Refining a nanobody against a bacterial DUF4258 protein

A tryptophan sits in a loop near the end of the target, a bacterial DUF4258 domain-containing protein. It belongs to a site that also spans several strands and an arginine-bearing helix, and the binder modelled there is a 123-residue nanobody.

Target: MKRQRWPEWWDWELELSPHLFKRMVDRGFSELDLRMMLEHSRGYRPDIVEGQWVIVTSHRRRTWEVIVEPDFDAERLVVITAYPCWES

Starting nanobody: QVQLVETGGGLVQAGGSLRLSCVASGGTSSIKTIGWFRQAPGKERDFVAGIFWYDSSTYYQDSVKGRFTISRDNAKNTVYLQMNSLKPEDTAVYYCKALVRASGGSGDVEDVWGRGTLVTVSS

Modelled complex:
């Protein structure tokens, strides 16, 4: 059985990047969907871009990934983008 | 920059097997997922199977579970779709798709598609 411990930045206030709003339209998710995806996340890993993290979650019965960047100076979690692992 | 090439399509009898290959080249360290999709004539393109690049975990459309297996050979940058117990309704053009982390600092993810390979299952 795998156990997941969330990092200290997990509870920080979200900051939504300007590009994220375009992706909400293009990929069909709302800010509420995003908050639910983060709340019900299954795990996380470092991203290829240093300082960023990939959060693994589900939305509409599909696996999604949400890319975030903790801002330690502001104590905010910047949401960079989100995408399904496959389209419907 | 990432490019995908599918091979392995062809004509096969119902109940038979085929293995499709998707060879990835260029910037392959930027790949987040690779998946197989299929499109029958007059139908929308449908998800078939996918694999996470990071941990190689796999996902399948319900209609293919138990019959199809997606797998990966990291040394060859190749993803396979082993298709067993083929049915006429599996007839379609099969496409490989990658989700690739874009360059340029926004951190966005973009789709890359292969050209497709035709699979025909005869009764």
């Amino acid at each position: 059985m795998k156990r997941q411990r969330w990092p200290e930045w997990w509870d920080w206030e979200l900051e939504l990047s300007p590009h994220l709003f375009k992706r909400m339209v293009d990929r069909g998710f709302s800010e509420l969907d995003l908050r639910m995806m983060l709340e019900h996340s299954r795990g996380y890993r470092p991203d290829i871009v240093e300082g960023q993290w990939v959060i693994v979650t589900s939305h509409r019965r599909r696996t999604w990934e949400v890319i975030v960047e903790p801002d330690f100076d502001a104590e905010r979690l910047v949401v960079i983008t989100a995408y399904p692992c496959w389209e419907s | 920059q990432v490019q995908l090439v599918e091979t392995g399509g062809g004509l096969v009898q119902a109940g038979g097997s085929l293995r499709l290959s998707c060879v990835a080249s260029g910037g392959t360290s930027s790949i987040k997922t690779i998946g197989w999709f299929r499109q029958a004539p007059g139908k929308e393109r449908d998800f078939v199977a996918g694999i996470f690049w990071y941990d190689s975990s796999t996902y399948y459309q319900d209609s293919v579970k138990g019959r199809f297996t997606i797998s990966r050979d990291n040394a060859k940058n190749t993803v396979y779709l082993q298709m067993n117990s083929l049915k006429p309704e599996d007839t379609a053009v099969y496409y490989c798709k990658a989700l690739v982390r874009a360059s340029g600092g926004s951190g966005d993810v973009e789709d890359v598609w292969g050209r497709g390979t035709l699979v025909t299952v005869s009764s």

Every structure and effect here comes from computation, with no experimental confirmation. Numbering is sequential along each chain. Swaps are always in the nanobody, and each mutant is compared with the working design, the best so far.

We begin with Y59→L + D108→W. In CDR2, Y59 rests against the target's W86. In CDR3, D108 forms salt bridges with the target's helical R23 and R27 and a hydrogen bond with its T81. The pair is predicted to be highly detrimental to binding. No reliable pose emerges, and either swap could be responsible.

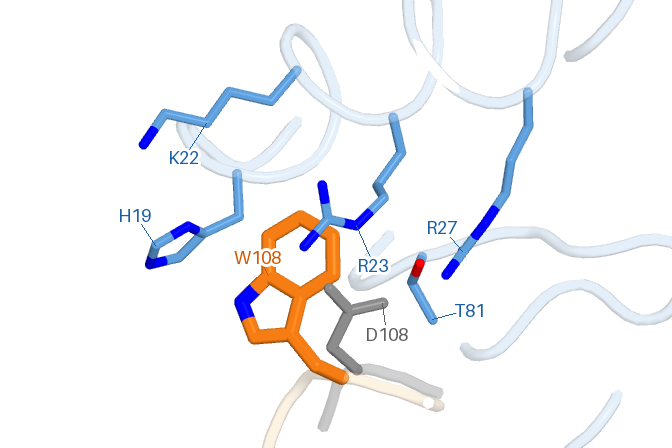
D108→W overlaid on the earlier pose near target R23, R27 and T81, with the old side chain gray, the new one orange and target residues blue. Throughout, dashed lines are the polar contacts of just the one model drawn; the text follows the consensus of the predictions, so the two can differ.

S29→G + D108→V changes a CDR1 serine that grazes the target's I48, along with the same aspartate. With both present, predicted binding appears greatly diminished. The model cannot place the nanobody with confidence. Valine has no charge to offer the arginines, which may be why.

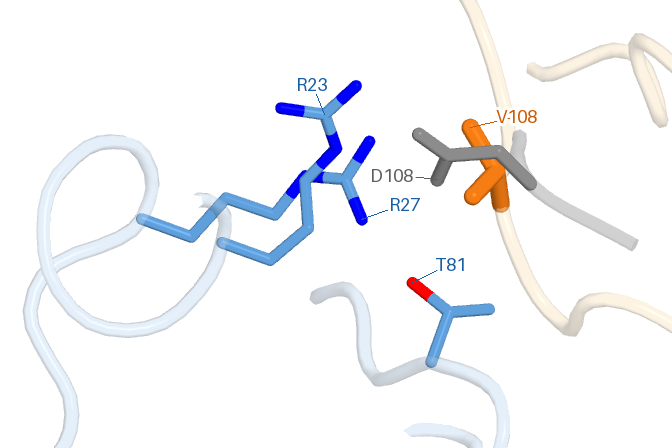
D108→V overlaid on the earlier pose near target R23, R27 and T81.

L99→V + V109→W alters CDR3 residues that both lie against the target's Y83. Relative to the working design, this sharply weakens the modelled association. The pose is uncertain, but shrinking one side chain and enlarging the other plausibly spoils the fit around the ring.

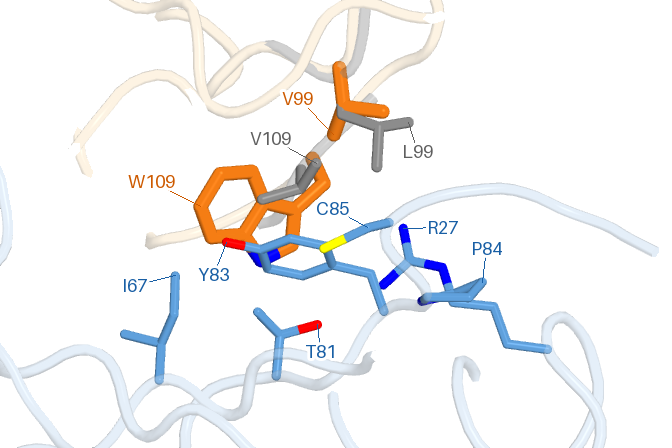
L99→V + V109→W overlaid on the earlier pose near target I67, Y83 and C85.

D108→H changes only the aspartate facing the target's R23, R27 and T81. This mutant loses heavily on predicted affinity and finds no dependable pose. Here the position is isolated: histidine can hydrogen-bond, but the arginines probably need a compact, negative partner.

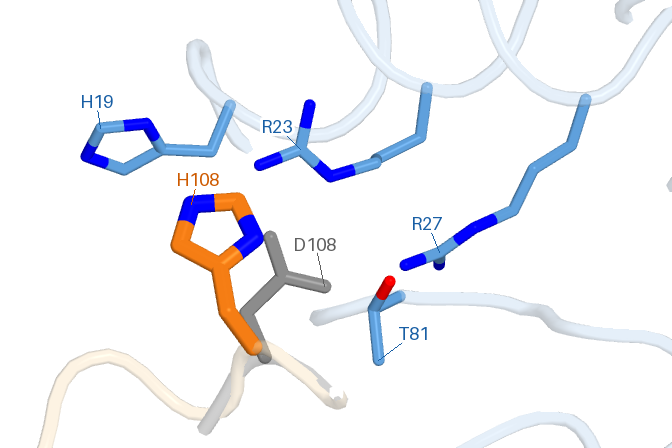
D108→H overlaid on the earlier pose near target H19, R23, R27 and T81.

Y54→V + Y59→W replaces CDR2 tyrosines that contact the target's R45 and W86, respectively. In a word, the prediction is worse, and by a lot. The placement is unreliable, so we cannot separate the loss of one ring from the enlargement of the other.

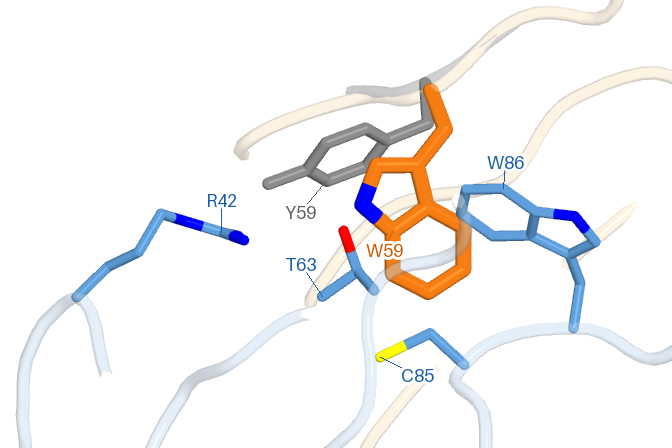
Y59→W overlaid on the earlier pose near target R42, T63, C85 and W86.

T33→M + D108→L changes a CDR1 threonine touching the target's C85 and the aspartate paired with its arginines. The computed effect on binding is strongly detrimental, with no settled pose. Losing the charge could suffice, leaving methionine's effect unknown.

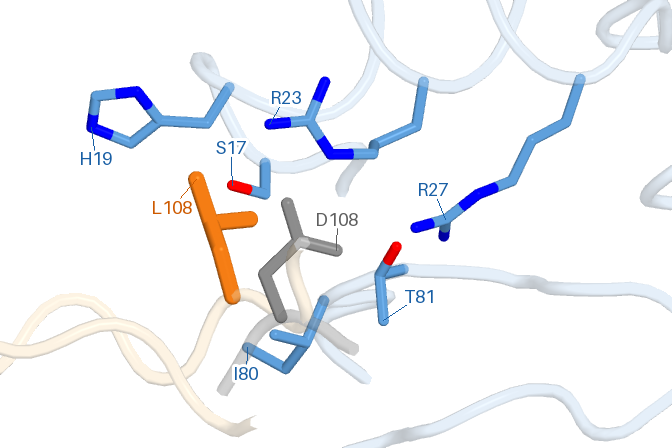
D108→L near target H19, R23, R27 and T81.

Y54→R + L99→V revisits residues lying against the target's R45 and Y83, respectively. Modelled binding appears much reduced, and no trustworthy complex forms. The new arginine might repel the target's R45, or valine might fall short of its Y83.

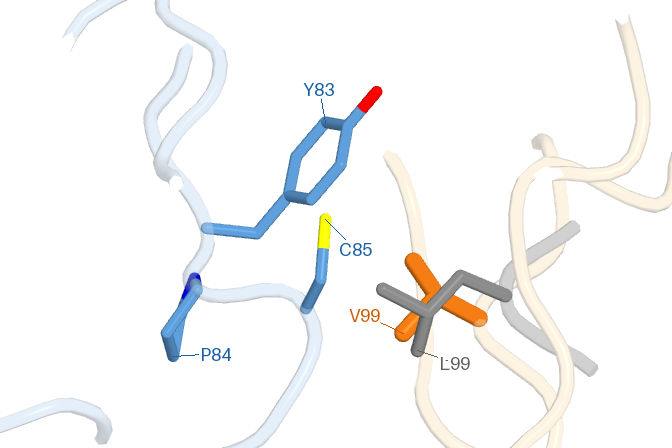
L99→V near target Y83, P84 and C85.

L99→I + V109→A keeps both neighbours of the target's Y83 aliphatic. It greatly weakens the predicted association and leaves the pose unresolved. Isoleucine branches differently and alanine is smaller, suggesting that shape matters here as well as hydrophobicity.

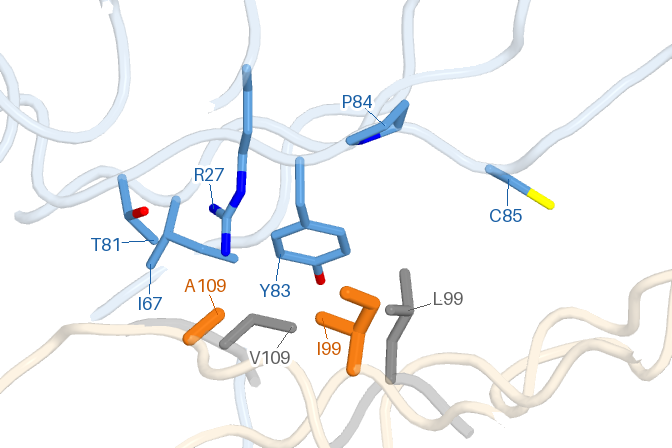
L99→I + V109→A near target I67, Y83 and C85.

S56→D changes a CDR2 serine with no persistent target contact. Against the working design, this mutant wins on predicted affinity and is carried forward. The aspartate makes no lasting contact either, so the contacts do not explain the gain.

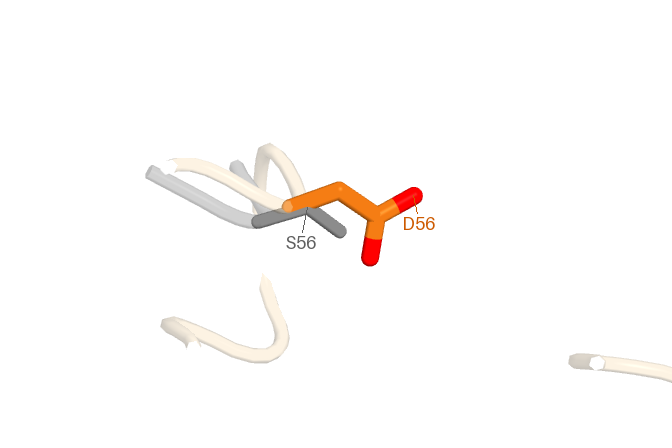
S56→D, with no target residue close enough to be drawn.

G50→I + L99→D changes a CDR2 glycine that brushes the target's W86 and the leucine against its Y83. The computed verdict is far worse, with no credible pose. Isoleucine may crowd the tryptophan, while aspartate brings a charge to a nonpolar contact.

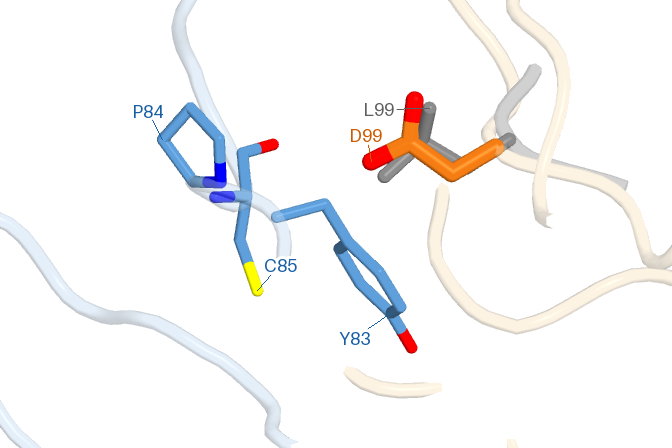
L99→D near target Y83, P84 and C85.

S29→Y + K97→S changes the serine skimming the target's I48 and a CDR3 lysine that now hydrogen-bonds to the backbone of its E87. The pair is expected to be very detrimental to binding. The pose is indeterminate, though serine is probably too short to replace lysine, and tyrosine's bulk may also interfere.

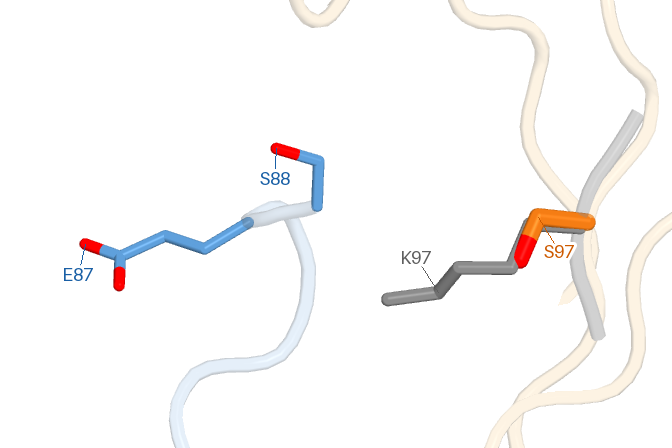
K97→S overlaid on the earlier pose near target E87 and S88.

Next comes K32→R + G105→S. In CDR1, K32 forms a salt bridge with the target's D47, touches its Y83 and sits near its like-charged R45. G105, in CDR3, has no stable contact. Predicted binding appears enhanced, and both swaps join the working design. R32 keeps the lysine's contacts and adds a salt bridge to the target's E65 and a hydrogen bond to its Y83. The nanobody's T33 also gains a hydrogen bond to the backbone of target C85. Arginine's broad, charged tip is a plausible cause, but S105, though it makes no steady contact, may contribute.

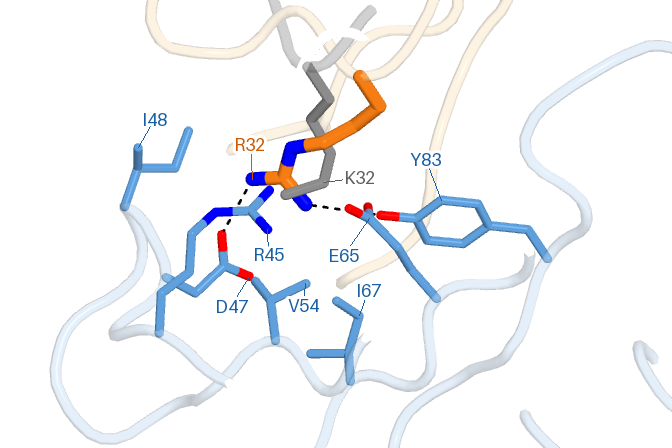
K32→R near target R45, D47, E65 and Y83.

R101→K changes a CDR3 arginine that lies along the target's D47 and I48, with a salt bridge to D47 and a hydrogen bond to its Q52. Relative to the working design, this weakens the modelled association. Lysine keeps those contacts and adds the target's V49, but the nanobody's R32 loses its bridge to target E65 and its packing against Y83, and T33 loses its new hydrogen bond. Arginine may help position the surrounding interface.

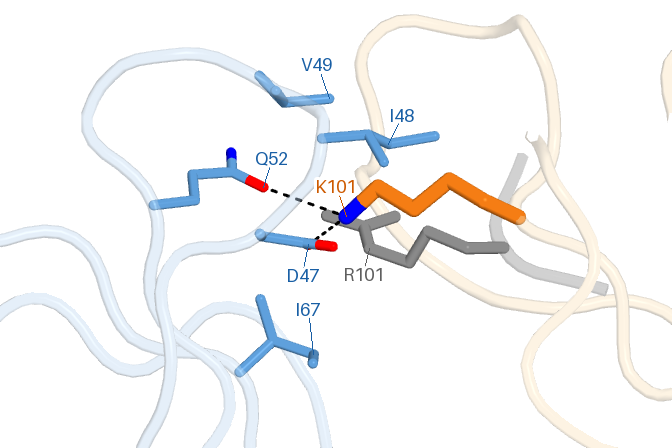
R101→K near target D47, I48, V49 and Q52.

D108→Y + V109→L changes the aspartate held by the target's R23, R27 and T81 and the valine beside its Y83. This mutant loses by a wide margin on computed affinity, with no convincing pose. The missing carboxylate is again a likely cause, though leucine's part is unknown.

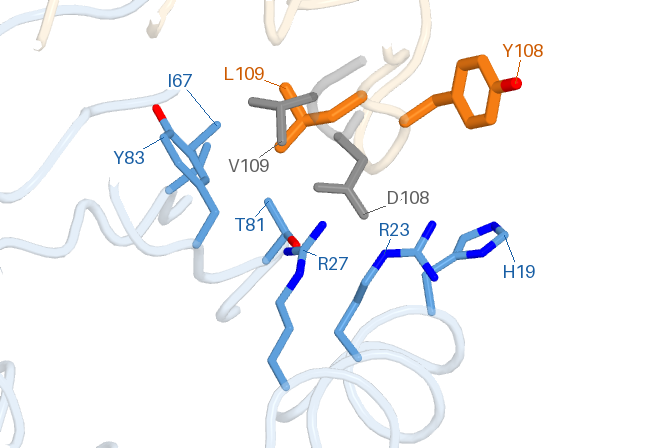
D108→Y + V109→L near target R23, R27, T81 and Y83.

F52→L + A102→T changes a CDR2 phenylalanine covering the target's V56, T63, E65 and C85, and a CDR3 alanine just reaching its V49. In a word, the prediction is better, and both swaps are kept. L52 retains the target's T63 and C85, gives up V56 and E65, and gains W86, while T102 still only grazes V49. The nanobody's L99 now also meets target C85. Leucine may fit this corner more snugly, but neither swap is tested alone.

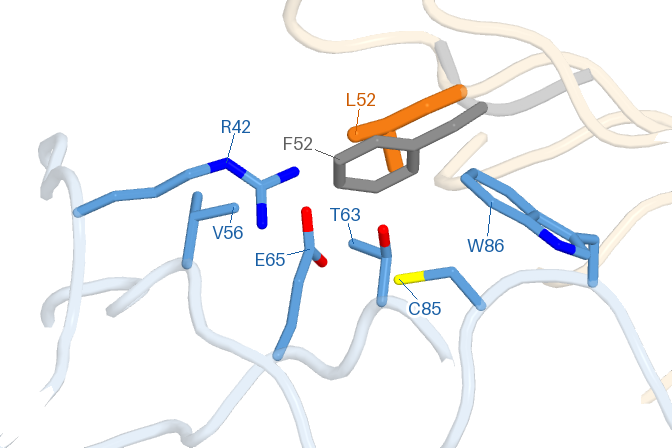
F52→L near target V56, T63, C85 and W86.

G107→E + V109→Q changes a CDR3 glycine whose backbone hydrogen-bonds to the target's R23, and the valine against its Y83. The pair is predicted to be detrimental to binding. The pose shifts: E107 hydrogen-bonds to the target's H19 and, through backbone, to T81, but the R23 bond is gone. Q109 still touches target Y83, while the nanobody's L99 loses target C85. The new bonds apparently do not repay the rearrangement.

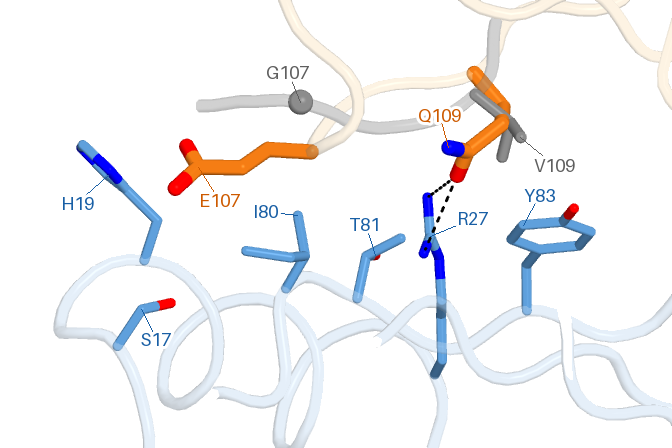
G107→E + V109→Q near target H19, R27, T81 and Y83.

The best design carries K32→R + F52→L + S56→D + A102→T + G105→S. It is predicted to bind far better than the start, although its modelled interface is only moderately confident.

Final nanobody: QVQLVETGGGLVQAGGSLRLSCVASGGTSSIRTIGWFRQAPGKERDFVAGILWYDDSTYYQDSVKGRFTISRDNAKNTVYLQMNSLKPEDTAVYYCKALVRTSGSSGDVEDVWGRGTLVTVSS

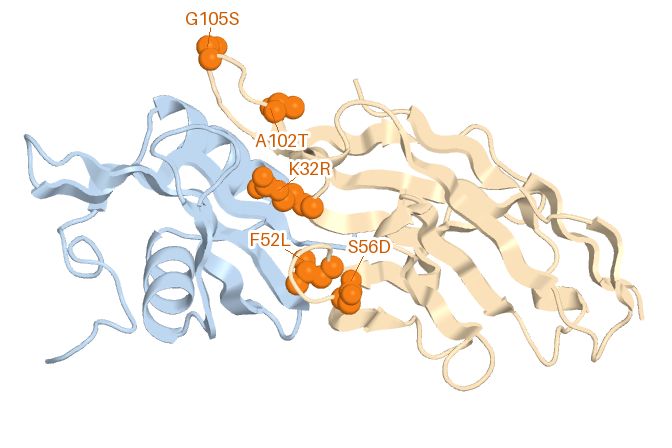
The final complex, with the target pale blue, the nanobody pale orange and side chains differing from the start as orange spheres.

For this target, the predictions favor aspartate at nanobody position 108, facing the target's R23, R27 and T81, and arginine at 101, beside its D47 and Q52. Both are supported by single swaps, as is the unexplained preference for aspartate at 56.

Paired swaps give softer guidance. They favor arginine at 32, near the target's D47 and Y83, with leucine at 99 and valine at 109 around that same tyrosine. Leucine at 52 and tyrosine at 59 meet the target's W86, threonine at 33 meets its C85, and tyrosine at 54 lies against its R45. The predictions argue against removing the charge at 108, replacing R101 with lysine, or reshaping the nonpolar side chains around the target's Y83.